Engineer: Which surface does this 66-residue minibinder cover? The target is a prebacteriocin from Schleiferilactobacillus.

Target: MNTKEKKLFQALDQAYMDPDVKKDPSLTAMIEENAEVLNASDSNDAYIHAVANLANGISQYYLTHRGVPEVLMSIYQLIKADIPEAHVDADYYRKKAEAIGLSFFPVIFH

Starting binder: QEIDDEIQYIMSQIRFFFLKNNGMSAEELKKKLSDDEIIALAKKARKLLKKNPGMTVEEAAKKVLQ

Folding the sequences together gives this model.
Amino acid sequence: MNTKEKKLFQALDQAYMDPDVKKDPSLTAMIEENAEVLNASDSNDAYIHAVANLANGISQYYLTHRGVPEVLMSIYQLIKADIPEAHVDADYYRKKAEAIGLSFFPVIFH
Amino acid sequence: QEIDDEIQYIMSQIRFFFLKNNGMSAEELKKKLSDDEIIALAKKARKLLKKNPGMTVEEAAKKVLQ
């Protein structure tokens, strides 16, 4: 009964009802998989696992499609403080490069 | 209200399970289950959880939808 897990599940439920998500099987699958991760265990590990999966999936979708439904951006904002350290730098650099207009020429910095 | 947070979570589990099993839109869901019906199901699920300490919210949501 983790409060963060409950809030995340409620946000996944809202996203699952969204028309733009519903018409995209990859987004509906992402939502379903992570809702199941949260329901499989009450542990903080389940929460962090779902956070990592969603951060990666939303970021990859954003980079591939040059955007993401607003409901998924809201999920990203909800979870961003809890994204495991290993994902933060890579995701930050991808979004930063795209924000400054390098989307046609991916920036490879490490 | 403080109890509304738990009921809202249980309602989200009920909606999610129903939508997933039936492949419908939020608009179609409202035609099948009114907000009042979902609230009633959530209250029933909360009673099941209190009687069964080992039961998860997901299990309770599935039982009330049977």

Analyst: It covers a mostly helical face, where target Phe9, Tyr16 and Met17 offer greasy surface among the charged Asp13, Glu32 and Glu36. The binder meets it mainly through its first helix. Every structure and binding effect here is inferred by computation, not observed.

Engineer: The first step changes the binder by p.Tyr9Phe, p.Leu19Met and p.Ser25Thr. What happens?

Analyst: Predicted affinity increases, and this becomes the working design. In the first helix, Phe9 sheds a hydroxyl and adds target Met1 to its contacts with target Lys6 and Phe9. Met19, like the leucine, rests on target Tyr16 and Met17. Loop residue Thr25 newly grazes target Lys22, and binder Arg15 now packs against target Asp13. Better nonpolar packing may contribute, but no single change can take credit.

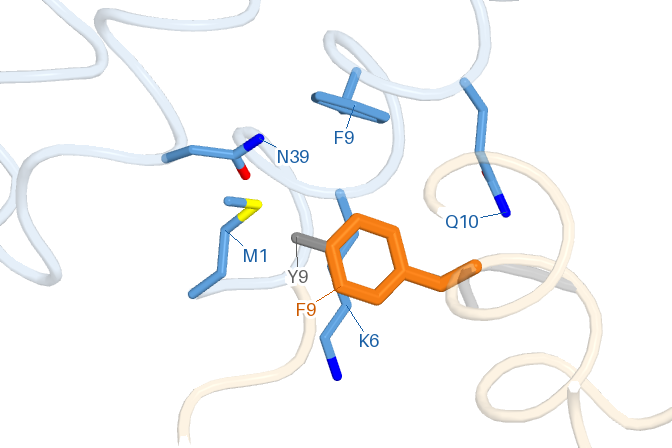
Binder p.Tyr9Phe near target Met1, Lys6 and Phe9, with the old side chain gray, the new orange and target residues blue. Here and below, any dashes link polar atoms that lie close in one sampled model; some don't hold up in repeat predictions, and the text doesn't count them.

Engineer: What about p.Met24Leu, in the loop after that helix?

Analyst: It gives a predicted gain and is kept. Either residue hydrogen-bonds to target Lys22 through the backbone, so contacts don't explain the difference.

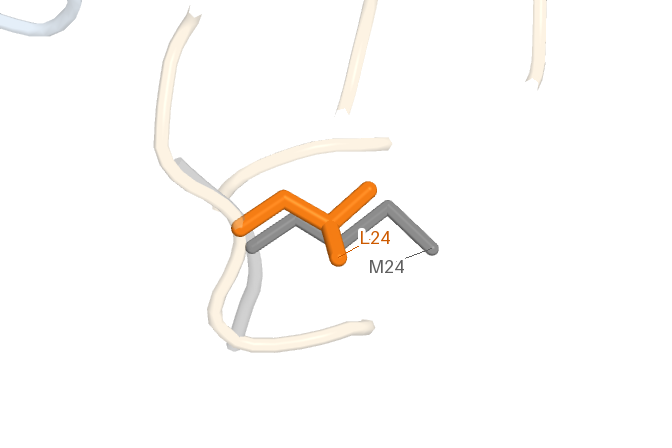
Binder p.Met24Leu, with no target residue close enough to draw.

Engineer: And p.Gln8Met, p.Arg15Gln and p.Ala26Leu together?

Analyst: The predicted loss is large, with no reliable bound arrangement. In the working design, first-helix Gln8 only brushes target Gln10, while second-helix Ala26 sits against target Met17. Arg15 packs on target Asp13 and Met17 and forms a salt bridge with the aspartate. Neutral glutamine cannot supply that charge, though leucine's bulk could also matter.

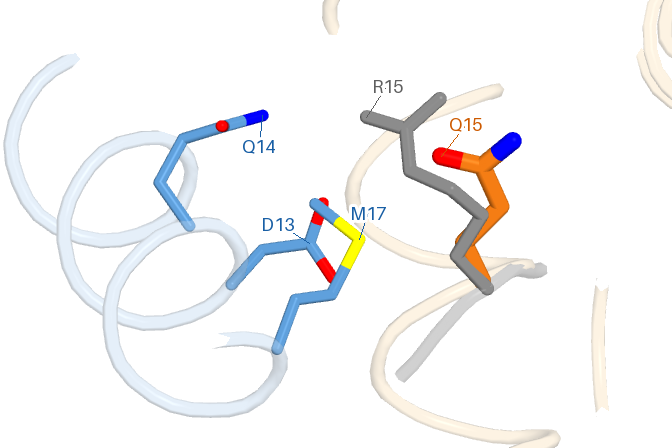
Binder p.Arg15Gln, laid onto the earlier pose, beside target Asp13, Gln14 and Met17.

Engineer: Next come p.Arg15Trp and p.Lys20Gly.

Analyst: This is expected to be a far weaker binder, and its placement is uncertain. Lys20, late in the first helix, normally lies along target Tyr16 and Glu32 and pairs with target Glu36. Both binder charges that meet target acids are gone, and glycine may also loosen the helix.

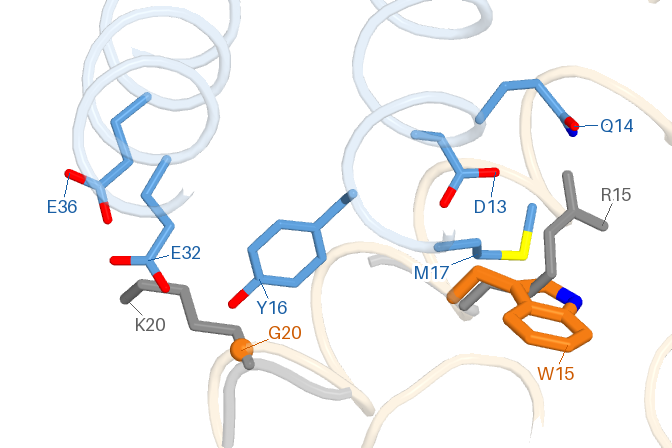
Binder p.Arg15Trp and p.Lys20Gly, laid onto the earlier pose, near target Asp13, Tyr16 and Glu36.

Engineer: What does p.Lys20Gln do alone?

Analyst: It is predicted to weaken binding greatly. Glutamine loses the salt bridge to target Glu36 and scarcely reaches target Tyr16 and Glu32. Binder Arg15 also stops packing on target Asp13. Lysine probably suits this spot because its long stem covers the ring while its charged tip meets the acid.

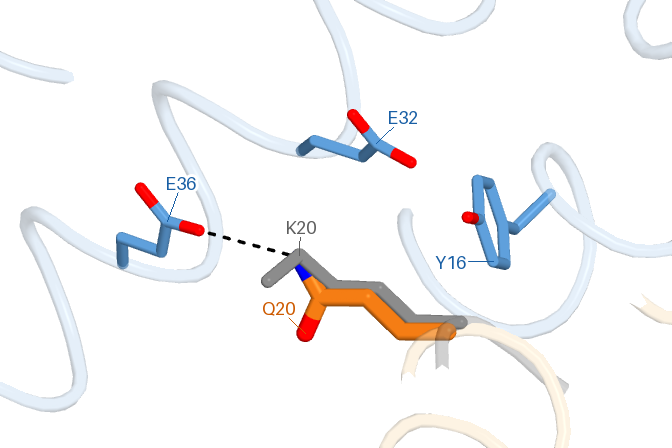
Binder p.Lys20Gln with target Tyr16, Glu32 and Glu36.

Engineer: How about p.Thr56Ser and p.Val57Ala?

Analyst: The predicted effect is positive, so both join the working design. These residues, in a loop and at the start of the fourth helix, make no lasting target contact before or after. Alanine favors helices more than valine does, but any benefit to the fold is conjecture.

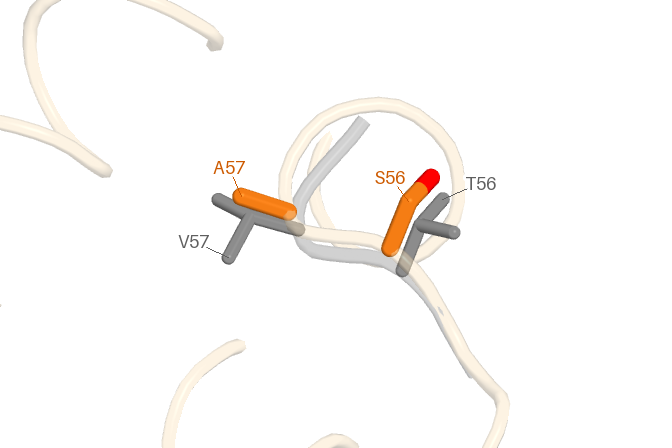
Binder p.Thr56Ser and p.Val57Ala, with no target residue near enough to show.

Engineer: What follows from p.Phe9Ala?

Analyst: Predicted affinity decreases sharply, and no dependable pose emerges. A methyl group cannot span target Met1, Lys6 and Phe9 as the ring does, which suggests that this nonpolar coverage anchors the helix.

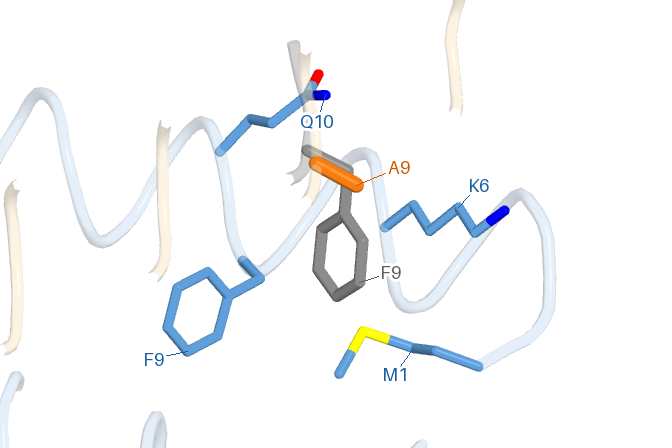
Binder p.Phe9Ala beside target Met1, Lys6, Phe9 and Gln10.

Engineer: And p.Phe9Trp with p.Met19Leu and p.Lys20Gln?

Analyst: A large predicted loss results, without a trustworthy pose. Tryptophan might crowd the site around target Phe9, while leucine restores the starting residue facing target Tyr16 and Met17. Since p.Lys20Gln is heavily penalized alone, this says little about the other two.

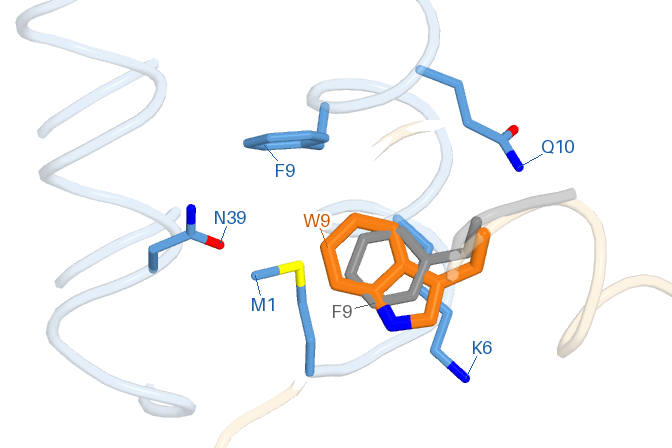
Binder p.Phe9Trp near target Met1, Lys6, Phe9 and Asn39.

Engineer: What of p.Ala26Val and p.Glu58Met?

Analyst: They are predicted to weaken binding, so neither stays. Position 26 still touches target Met17, and position 58, in the fourth helix, still touches target Asn39. The contacts offer no clear cause, although branched valine suits a helix less well and methionine is less polar than the glutamate it replaces.

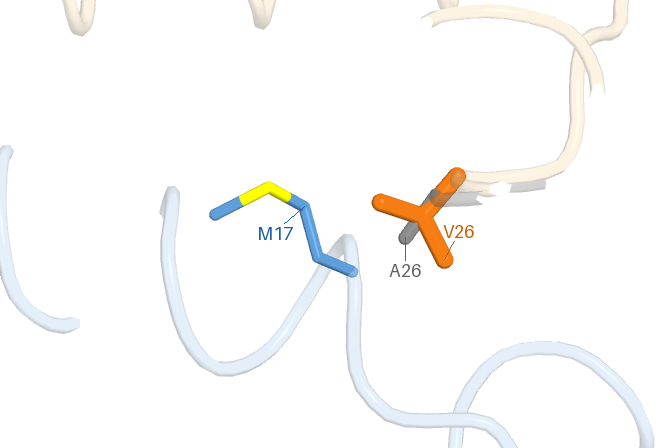
Binder p.Ala26Val beside target Met17.

Engineer: Then there are p.Asp4Pro and p.Asn21Asp.

Analyst: The result is expected to be a stronger binder, and both carry forward. Neither position holds a steady target contact, before or after. Proline may stiffen the loop entering the first helix, but its effect cannot be separated from that of aspartate at the helix's far end.

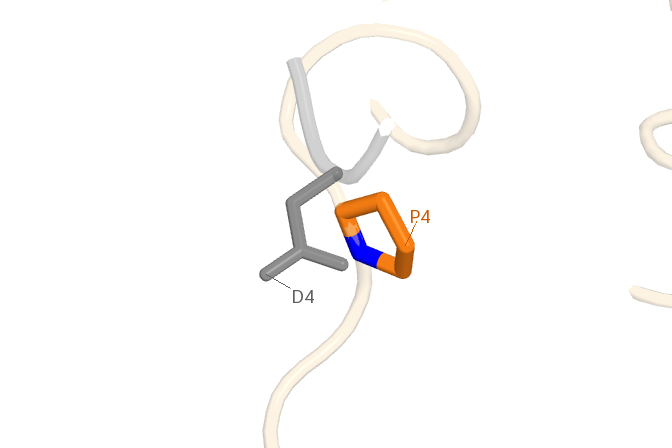
Binder p.Asp4Pro, with no target residue within drawing range.

Engineer: How do p.Arg15Thr, p.Lys20Arg and p.Leu24Gln fare?

Analyst: The predicted effect is strongly negative, leaving the pose unresolved. Short, neutral threonine cannot replace the salt bridge to target Asp13. Arginine keeps the charge facing target Glu36, and glutamine could in principle keep the backbone bond to target Lys22, so I suspect position 15, without proof.

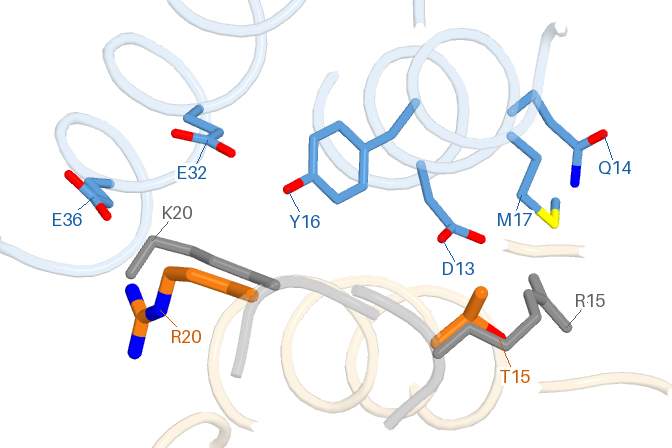
Binder p.Arg15Thr and p.Lys20Arg, laid onto the earlier pose, near target Asp13, Tyr16 and Glu36.

Engineer: And p.Met19Gln by itself?

Analyst: Predicted affinity decreases steeply, with no convincing placement on the target. Glutamine is about as long as methionine, but its polar amide is probably a poor partner for target Tyr16 and Met17, which both methionine and leucine pack against.

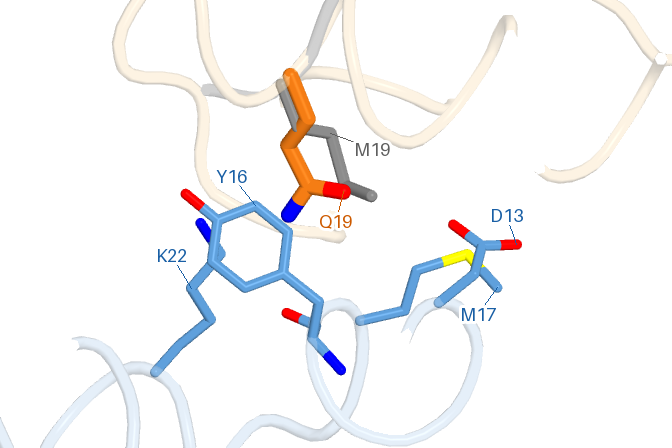
Binder p.Met19Gln, laid onto the earlier pose, beside target Tyr16 and Met17.

Engineer: What happens with p.Arg15Gln and p.Phe16Ile?

Analyst: Binding is predicted to weaken substantially, and the arrangement becomes uncertain. Binder Phe16, in the first helix, spreads across target Phe9, Tyr16, Glu32 and Ala35. Isoleucine lacks that broad, flat face, but the charge pairing with target Asp13 is removed too, so either could be responsible.

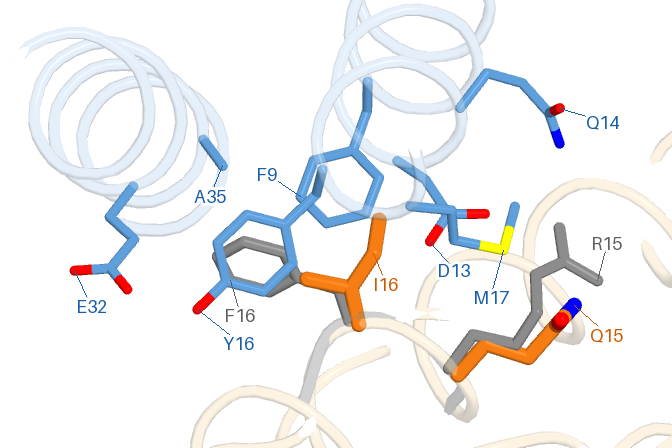
Binder p.Phe16Ile and p.Arg15Gln, laid onto the earlier pose, near target Phe9, Asp13 and Tyr16.

Engineer: Now p.Phe9Tyr, p.Ser12Gly and p.Phe16Leu?

Analyst: They bring a heavy predicted loss and no settled pose. First-helix Ser12 normally nestles against target Phe9, Gln10 and Asp13. Glycine removes that side chain, and leucine shrinks the coverage at 16. Those two seem likelier causes than tyrosine, which the starting design accommodates.

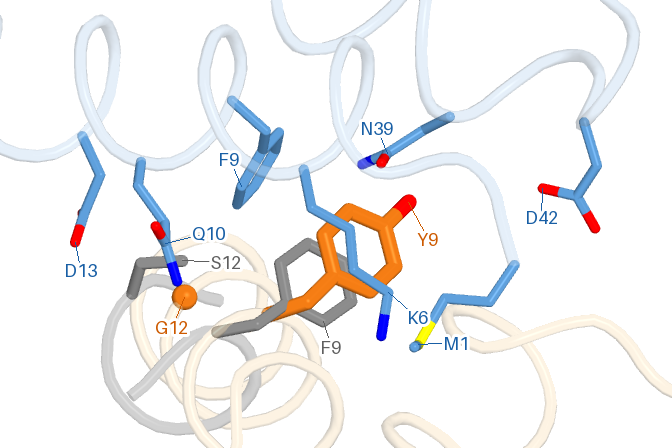
Binder p.Phe9Tyr and p.Ser12Gly near target Lys6, Phe9, Gln10 and Asp13.

Engineer: What about p.Asp5Pro, p.Arg15Asn and p.Glu58Lys?

Analyst: The variant is expected to be a much weaker binder. Position 5, early in the first helix, still just grazes target Gln10. Asn15 keeps target Met17 but loses target Asp13. Lys58 stays against target Asn39 and gains a salt bridge to target Glu36, while binder Phe16 gains a backbone hydrogen bond to target Asp13. Those additions apparently cannot offset the lost arginine, a possible disturbance from proline, or both.

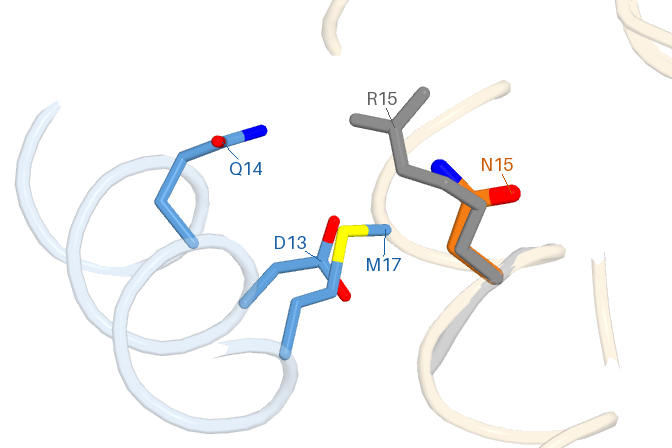
Binder p.Arg15Asn beside target Asp13, Gln14 and Met17.

Engineer: And p.Gln8Ile with p.Phe16Glu?

Analyst: Predicted affinity decreases markedly, and no credible pose is found. Gln8 has only a glancing contact with target Gln10 to lose. The likelier problem is glutamate, which would put a negative charge between the target's aromatic rings and near target Glu32.

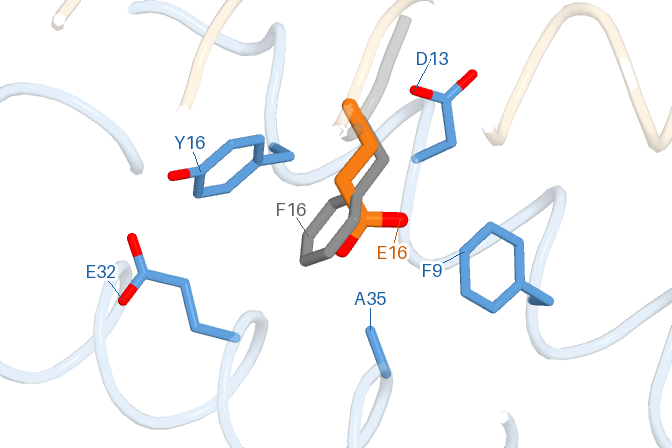
Binder p.Phe16Glu, laid onto the earlier pose, among target Phe9, Tyr16, Glu32 and Ala35.

Engineer: Does p.Thr25Asn matter?

Analyst: Predicted binding is essentially unchanged, and threonine stays. Both small polar residues merely skim target Lys22 from the loop.

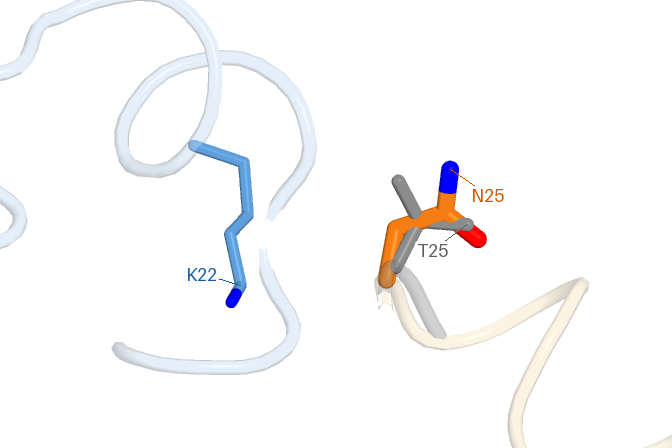
Binder p.Thr25Asn beside target Lys22.

Engineer: What does p.Ser12Lys do?

Analyst: Its predicted effect is severely negative, with no reliable pose. Although target Asp13 is nearby, lysine is probably too long for the space serine occupies against target Phe9, Gln10 and Asp13.

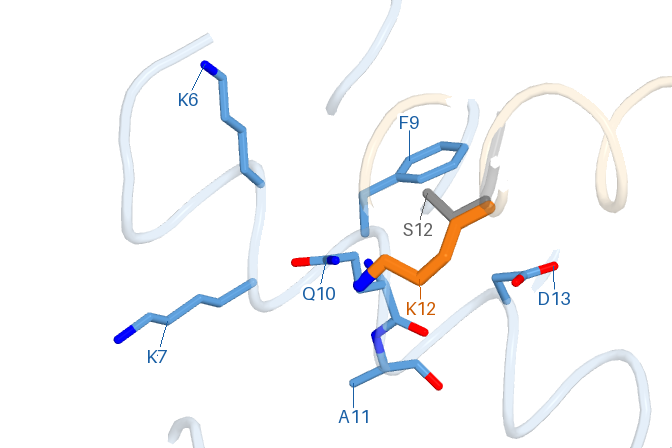
Binder p.Ser12Lys, laid onto the earlier pose, near target Phe9, Gln10 and Asp13.

Engineer: Which design comes out best, and what does this target want?

Analyst: The best carries p.Asp4Pro, p.Tyr9Phe, p.Leu19Met, p.Asn21Asp, p.Met24Leu, p.Ser25Thr, p.Thr56Ser and p.Val57Ala. It is expected to be a far stronger binder than the start, and its modelled interface is confident.

Final binder: QEIPDEIQFIMSQIRFFFMKDNGLTAEELKKKLSDDEIIALAKKARKLLKKNPGMSAEEAAKKVLQ

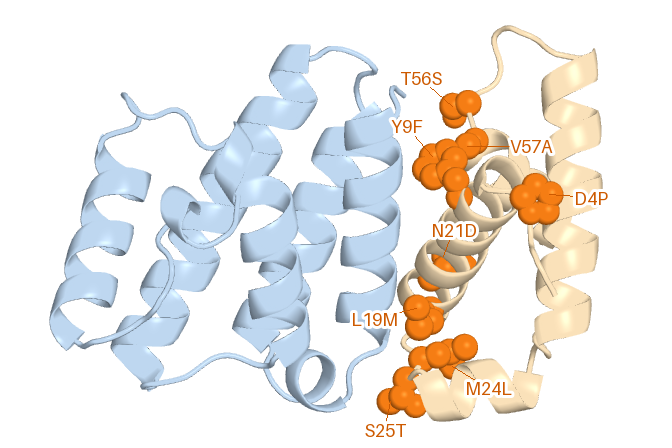
The final complex, with the target pale blue, the binder pale orange and side chains that differ from the start as orange spheres.

The predictions favor a first helix with phenylalanine at 9 and 16 against the target's aromatic patch, small serine at 12, and nonpolar methionine at 19 over target Tyr16 and Met17. They favor long, positive side chains alongside: Lys20 for target Glu36 and Arg15 for target Asp13, though Arg15 and Phe16 are only ever changed with other residues. Binder Gln13 and Glu58 meet target Asn39, Ala26 meets target Met17, and the backbone at 24 holds target Lys22. The predictions argue against stripping the ring at 9, crowding 12, making 19 or probably 16 polar, and removing either positive charge. With that core intact, changes outside the contact surface can still bring predicted gains.